# A minibinder on the helices and sheet of a 4Fe-4S domain protein

The surface covered by this 77-residue helical minibinder ran from a pair of helices onto a neighbouring sheet and its loops. It mixed exposed hydrophobic side chains with arginines and belonged to a bacterial 4Fe-4S domain-containing protein. All structures and binding effects here were computed, not measured.

Target sequence: MLVDRVHLNLVNIEWMPTSTKFNAIIDLQPDIGDLLPYLATEIRGCTYFHGTNELNYMERGHIIAIRPKQITVTALQDEAEARQVCEELKRMINGVHDRRDSITPTWRKQARVGPLTVYRELPQTNCGECGEPTCMAFAARVVSREMPASHCGPLLLQEYESNRERLWVILEQAEYDVE

Starting binder: RRFRELTEEDEDILDQIIQRVAQMLPFADDEEEAIEALARFVKLTASPSVSPEQVKRVARLYYDDEFDEDALWEVLQ

Folding the sequences together gives this model.
């Protein structure tokens, strides 16, 4: 069992003065950094930041960040939910560790999709047709899987055909729905 | 300084900031309160390479509709 005991620390969400929600900081005893490429294969829709060795994803309204010695979980209602999510994460991590020899790790940076990757292929006109105030905000929505890249109408025009073709390849390789 | 010489780590840091700004700021009632809260949240959960002041500068770019790659790279200077 790779992860056995953890230290769970709950922090109130201070940016909303009336909020009753909490963030959890989960300190790990082992360094699980070598496991992150394997977790990135198993967690669908995650973003693995190879340069900082951090893996981020969303699960049931929580933003979960997994680092070599720490996990953070956002928007928890109370300690009971935090403890349940913590136990689920421990089981998932230990399960991936036990099966790691049968998992192909995700080493390739070009399979990772970040907001800058998307933004560089966008028109960058900030026209607002997609409903976002800027193209960078739209790129972040695409990465979070909140809307498809095809919602940028200008990107579909002939003048951006090369950009679109490159972006579609990137997104499809990372299992994003482009339309 | 040349954009093309920035590291993969620099790009990953910026991607993390961009994503957190876009996820958190649209839900805020007060811009200044949101900027301060985001800086505290990033300090609690984010890479140690990012200062609270850099995060606040990025959040202001978001609210000013100056949220573009060149402006963001300048924040990392």
């Amino acid at each position: 069992m790779l992860v056995d005991r953890v230290h769970l620390n709950l922090v109130n969400i201070e940016w909303m003065p009336t909020s009753t929600k909490f963030n959890a900081i989960i300190d790990l005893q082992p360094d699980i950094g070598d496991l992150l490429p394997y977790l990135a294969t198993e967690i669908r829709g995650c973003t693995y930041f190879h340069g900082t060795n951090e893996l981020n994803y969303m699960e049931r309204g929580h933003i979960i960040a997994i680092r070599p010695k720490q996990i953070t979980v956002t928007a928890l209602q109370d300690e009971a939910e935090a403890r349940q999510v913590c136990e689920e994460l421990k089981r998932m991590i230990n399960g991936v560790h036990d099966r790691r020899d049968s998992i192909t790790p995700t080493w390739r940076k070009q399979a990772r999709v970040g907001p800058l990757t998307v933004y560089r292929e966008l028109p960058q006109t900030n026209c607002g047709e997609c409903g976002e105030p800027t193209c960078m905000a739209f790129a972040a929505r695409v990465v979070s899987r909140e809307m498809p890249a095809s919602h940028c109408g200008p990107l579909l025009l002939q003048e951006y055909e090369s950009n679109r073709e490159r972006l579609w390849v990137i997104l499809e390789q990372a299992e994003y729905d482009v339309e | 300084r040349r954009f093309r010489e920035l590291t993969e780590e620099d790009e990953d840091i910026l991607d993390q900031i961009i994503q957190r700004v876009a996820q958190m700021l649209p839900f805020a009632d007060d811009e200044e309160e949101a900027i301060e809260a985001l800086a505290r949240f990033v300090k609690l959960t984010a890479s140690p390479s990012v200062s609270p002041e850099q995060v606040k500068r990025v959040a202001r770019l978001y609210y000013d509709d100056e949220f573009d790659e060149d402006a963001l790279w300048e924040v990392l200077q």

Every substitution was made in the binder, and each trial was built on and compared with the best design so far.

## Helix 1 and the patch around target L116

In trial 1, L14N was worth a look because it was predicted to impair binding severely. Binder L14 had packed against target L116, and the variant could not be placed with confidence. Exchanging leucine for a polar amide probably spoiled this hydrophobic contact or the binder's own packing.

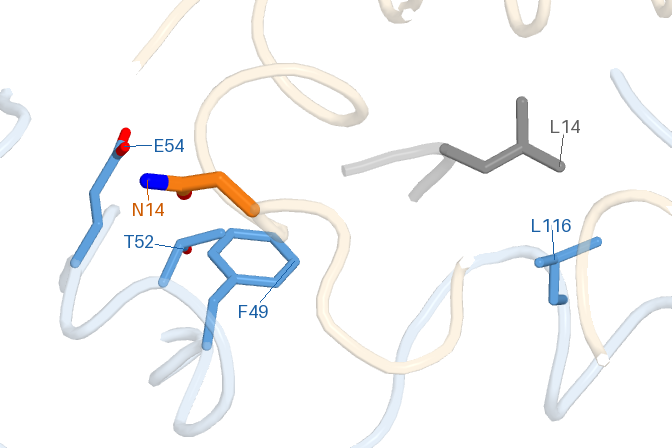
L14N laid onto the earlier pose near target F49 and L116, with the old side chain gray, the new one orange and target residues blue. The close-ups each come from a single predicted structure, whose polar contacts are dashed; some don't hold up in repeat predictions, and the text doesn't count them.

When I18S+L44M+E69M was introduced in trial 2, the predicted verdict was impairment. Binder I18 had touched target P115, L116 and M136, but the small, polar serine kept only P115. M69 lost the glutamate's packing and its salt bridge to target R120, while position 44 went from marginal contact to nothing steady. The pose shifted, and either loss could have mattered.

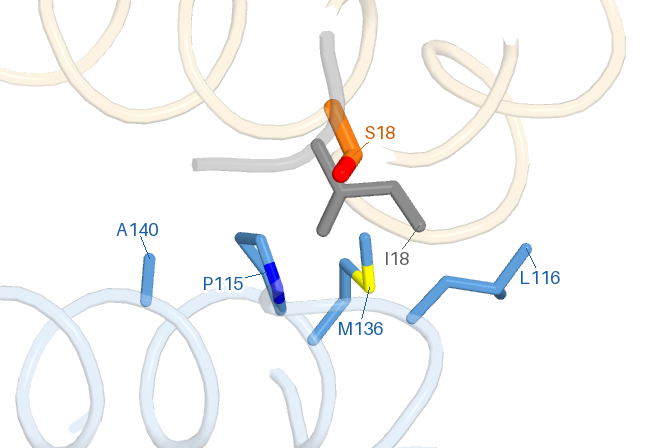
I18S beside target P115, L116 and M136.

With D12P+F41Y+Y62H installed in trial 3, the binder was modelled as far inferior, with no reliable pose. Binder D12 had packed on target F49 and paired with R112, F41 had lain against target W15, N23 and T74, and Y62 had grazed target P133 and A137. Proline within a helix was a natural suspect, though it was not tested alone.

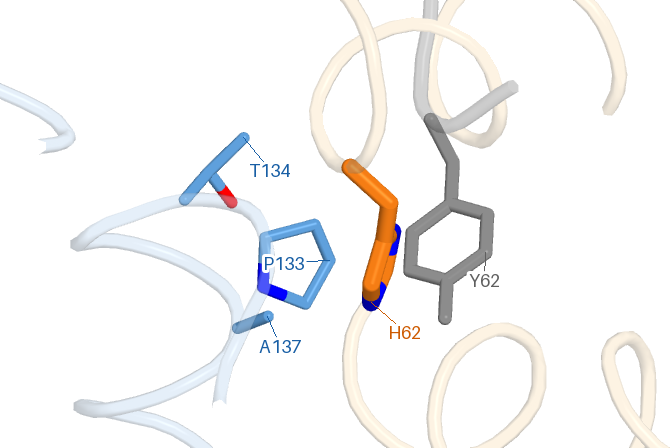
Y62H laid onto the earlier pose near target P133, T134 and A137.

In trial 4, D15G+I18A+R40I was predicted to bind far more weakly than the best design so far. Binder D15 had nestled against target G114, P115 and L116, hydrogen-bonding to the L116 backbone, while R40 had no steady partner. No convincing pose emerged, plausibly because glycine and alanine together stripped away much of the surface meeting this patch.

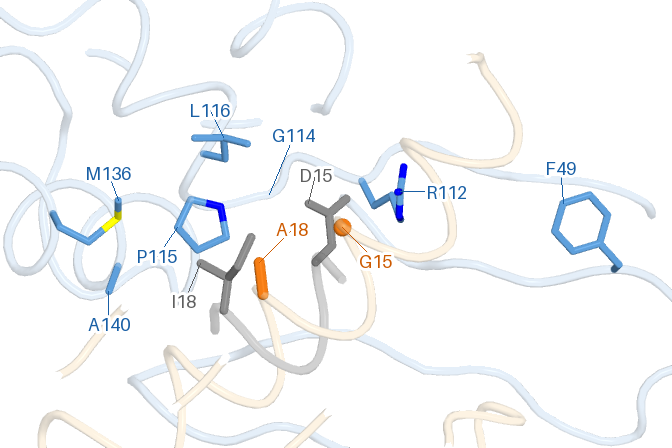
D15G and I18A near target G114, P115, L116 and M136.

Trial 5 brought E9Q+E11Q+E69M, which impaired predicted binding. Binder E11 and E69 had both formed salt bridges with target R120. In a shifted pose, both replacements still touched target L116, and Q11 hydrogen-bonded to target T117, but the bridges were gone. Position 9 had no steady contact either way, so leaving R120 without an acidic partner was a likely cost.

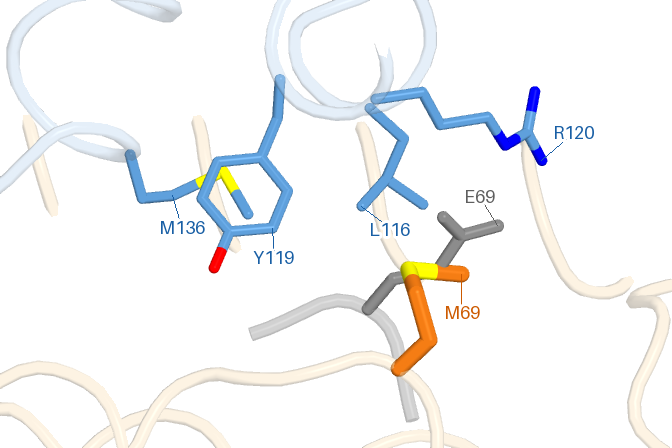
E69M near target L116, Y119 and R120.

For D12I+L14P+R40H in trial 6, the computed verdict was severe impairment, without a dependable pose. Isoleucine could not reproduce binder D12's salt bridge to target R112, and proline replaced the leucine that had met target L116. Lacking a backbone amide hydrogen, proline may also have disrupted helix 1.

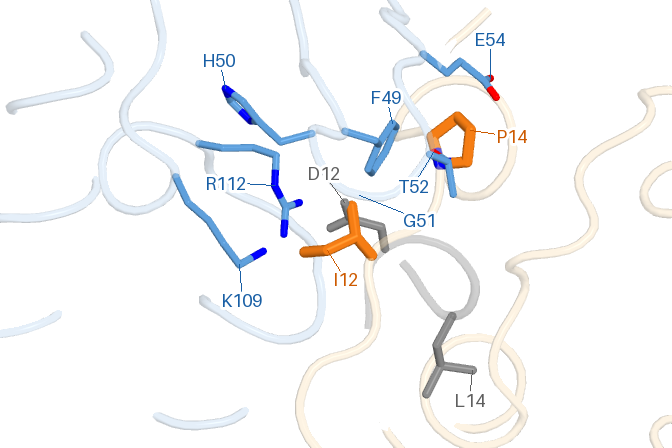
D12I and L14P laid onto the earlier pose near target F49, E54 and R112.

## The sheet and the margins of the helical patch

With E8R+Q23A+D65L in trial 7, the binder was expected to be far inferior and had no trustworthy placement. Binder Q23 had packed on target I63 in the sheet, a contact alanine might not reach. E8 had no steady partner and D65 only brushed target N126 and P133, so these sparse contacts did not readily explain so large a drop.

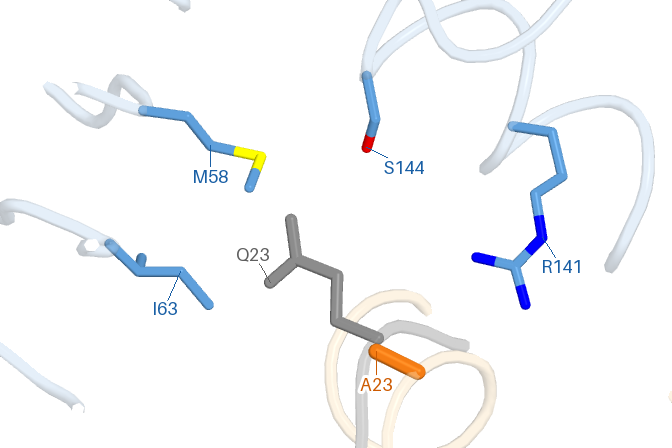
Q23A laid onto the earlier pose near target M58 and I63.

Against the best design so far, P26W+A37F+E69V in trial 8 came out far weaker in prediction, with its pose uncertain. Binder A37 had packed against target W15, and P26 had skimmed target R141. Large rings may have crowded these sites, while valine removed the charge that paired with target R120.

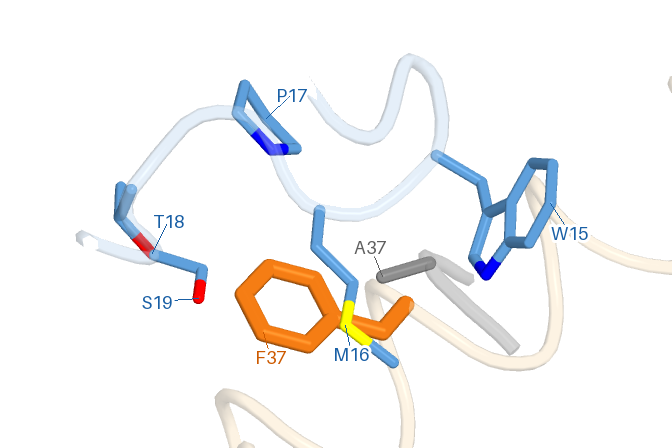
A37F near target W15, M16 and P17.

In trial 9, E9T+D15Y+Q19I was of interest because it sharply impaired predicted binding, leaving no credible pose. Binder E9 had lacked steady contacts, and Q19 had only grazed target P115, V143 and S144. Suspicion therefore fell on tyrosine, which might not fit where the short D15 had approached the backbone of target L116.

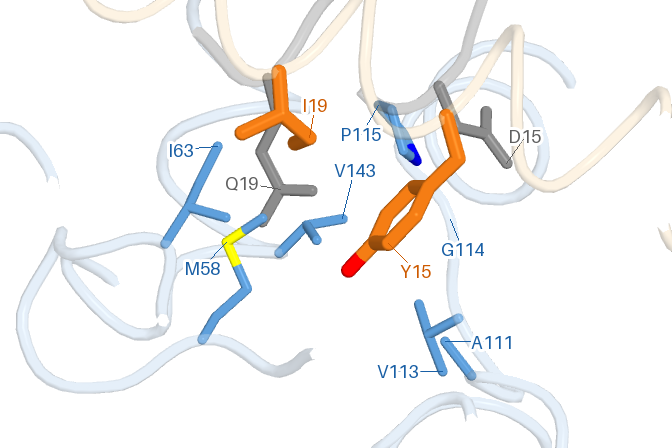
D15Y and Q19I near target I63, G114, P115 and V143.

Once E11N+A46R+L72H was introduced in trial 10, the modelled verdict was severe impairment, with no secure pose. Asparagine removed binder E11's charge pairing with target R120, and polar histidine replaced the leucine resting on target M136. Binder A46 had just touched target R67, so an arginine there may have added repulsion.

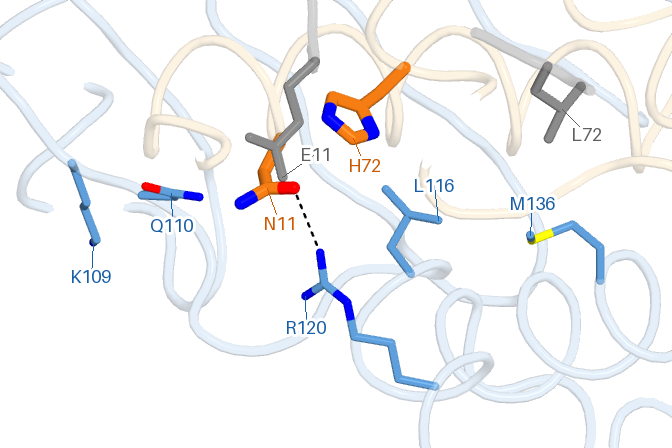
E11N and L72H near target L116, R120 and M136.

## The loop before helix 4 and the target's helices

With P26G+L44Y+F67Q installed in trial 11, the binder was predicted to be roughly equivalent, and the substitutions were not kept. Binder F67 had packed on target T134 and M136. In a shifted pose, glutamine kept both contacts and added hydrogen bonds to target Y119, T134, N126 and M136, while G26 and Y44 made little contact. Polar groups must shed water to pair up, which may be why the extra bonds brought no net gain.

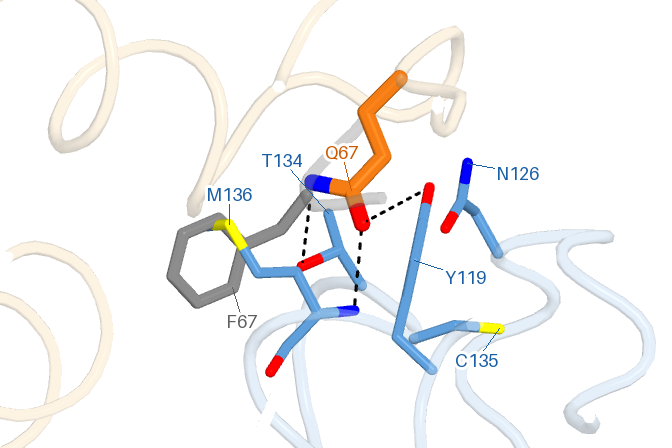
F67Q, with the old binder laid onto the new pose, near target Y119, N126, T134 and M136.

In trial 12, D15W+E69R+L72I was predicted to bind far more weakly than the best design so far and could not be positioned reliably. Tryptophan put bulk where binder D15 had met the target backbone, and arginine put a positive charge where E69 had paired with target R120. Either might have outweighed the modest reshaping of binder L72 against target M136.

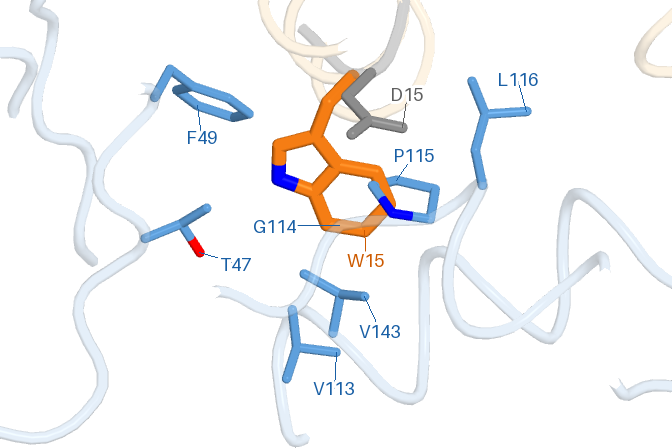
D15W laid onto the earlier pose near target G114, P115 and L116.

In trial 13, D15N+F27E+D65G merited a look because it improved predicted binding, and all three substitutions were carried forward. Binder N15 preserved aspartate's packing and its hydrogen bond to the target L116 backbone, suggesting that size and hydrogen bonding mattered more than charge. Neither E27 nor G65 had steady contacts. The pose shifted, bringing binder Q19 onto target V143, R20 onto target I63, and L44 into a backbone hydrogen bond with target R67. No single substitution could be credited.

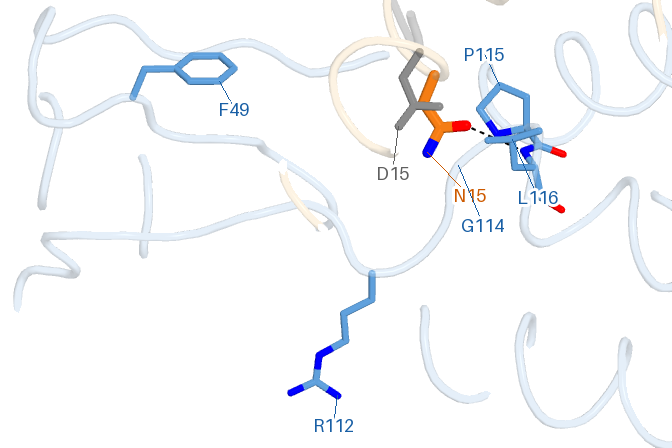
D15N beside target G114, P115 and L116.

When Y62F was introduced in trial 14, the predicted verdict was improvement, and it was kept. Binder Y62 had only brushed target P133, whereas phenylalanine packed on target M136 and A137. Losing the hydroxyl probably let the ring settle against this nonpolar surface. As the pose adjusted, binder G65 gained a backbone hydrogen bond to target N126, F67 reached target Y119, and L72 moved from target M136 to L116. Binder M24 and L44 lost their contacts with target W15 and R67, respectively.

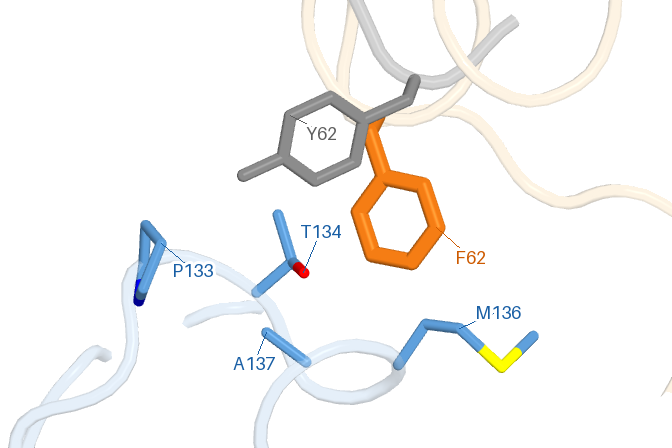
Y62F near target P133, M136 and A137.

With I18V+Q19L+A28M installed in trial 15, the binder was modelled as superior, and the set was retained. Binder Q19 had by then been packing on target M58, I63, A140 and V143. Leucine gave up a hydrogen bond to the A140 backbone but kept that packing and added P115, plausibly suiting these hydrophobic surroundings better. V18 held target P115 and M136 but lost L116, and position 28 still had no steady partner.

The pose moved again, and binder E8 gained packing on target F49 and Q110 and a salt bridge to R108. Meanwhile, binder E11, L14 and N15 lost their respective contacts with target R120, L116 and G114. The individual contributions remained unresolved.

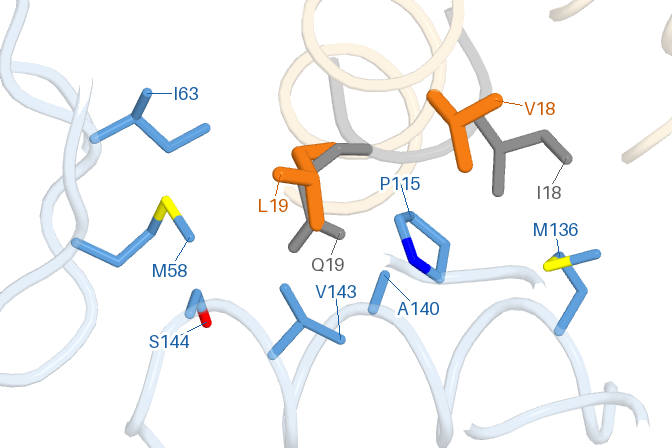
Q19L and I18V among target M58, I63, P115, M136, A140 and V143.

## What this target wants from a binder

The best design overall carried D15N+I18V+Q19L+F27E+A28M+Y62F+D65G. It had a confidently modelled interface and was predicted to bind far better than the starting design.

Final binder: RRFRELTEEDEDILNQIVLRVAQMLPEMDDEEEAIEALARFVKLTASPSVSPEQVKRVARLFYDGEFDEDALWEVLQ

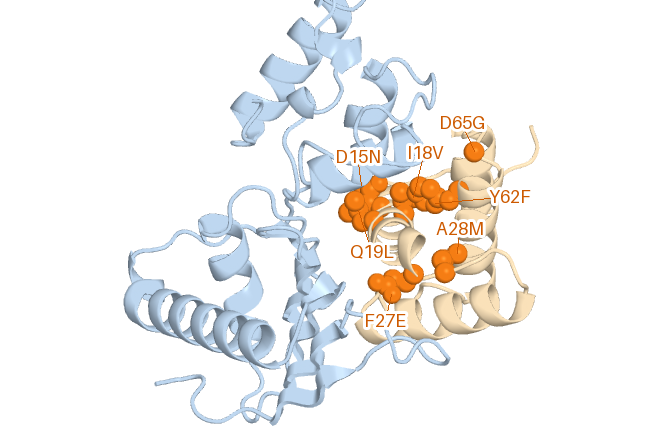
The final complex, with the target pale blue, the binder pale orange and side chains that differ from the start as orange spheres.

The predictions favored hydrophobic cover for the target's helices and the adjoining sheet. Binder V18 lay on target P115 and M136, L19 among M58, I63, A140 and V143, and F62 on M136 and A137. Binder F67 covered target Y119 and M136, while L72 and W73 covered L116. Phenylalanine at 62 had the most direct support, having improved the prediction on its own. Further along the sheet, binder F41 and T45 packed around target N23.

The favored polar residues were a compact asparagine at binder position 15 and glutamates facing target arginines, with E69 at R120 and E8 and E9 at R108. Binder E27 also ended up hydrogen-bonded to target S19.

The predictions argued against asparagine at binder position 14, even though L14 eventually lost its target contact. More tentatively, since these changes came in combinations, they disfavored prolines at 12 or 14, glycine or large rings at 15, serine or alanine at 18, and loss of the acid at 69.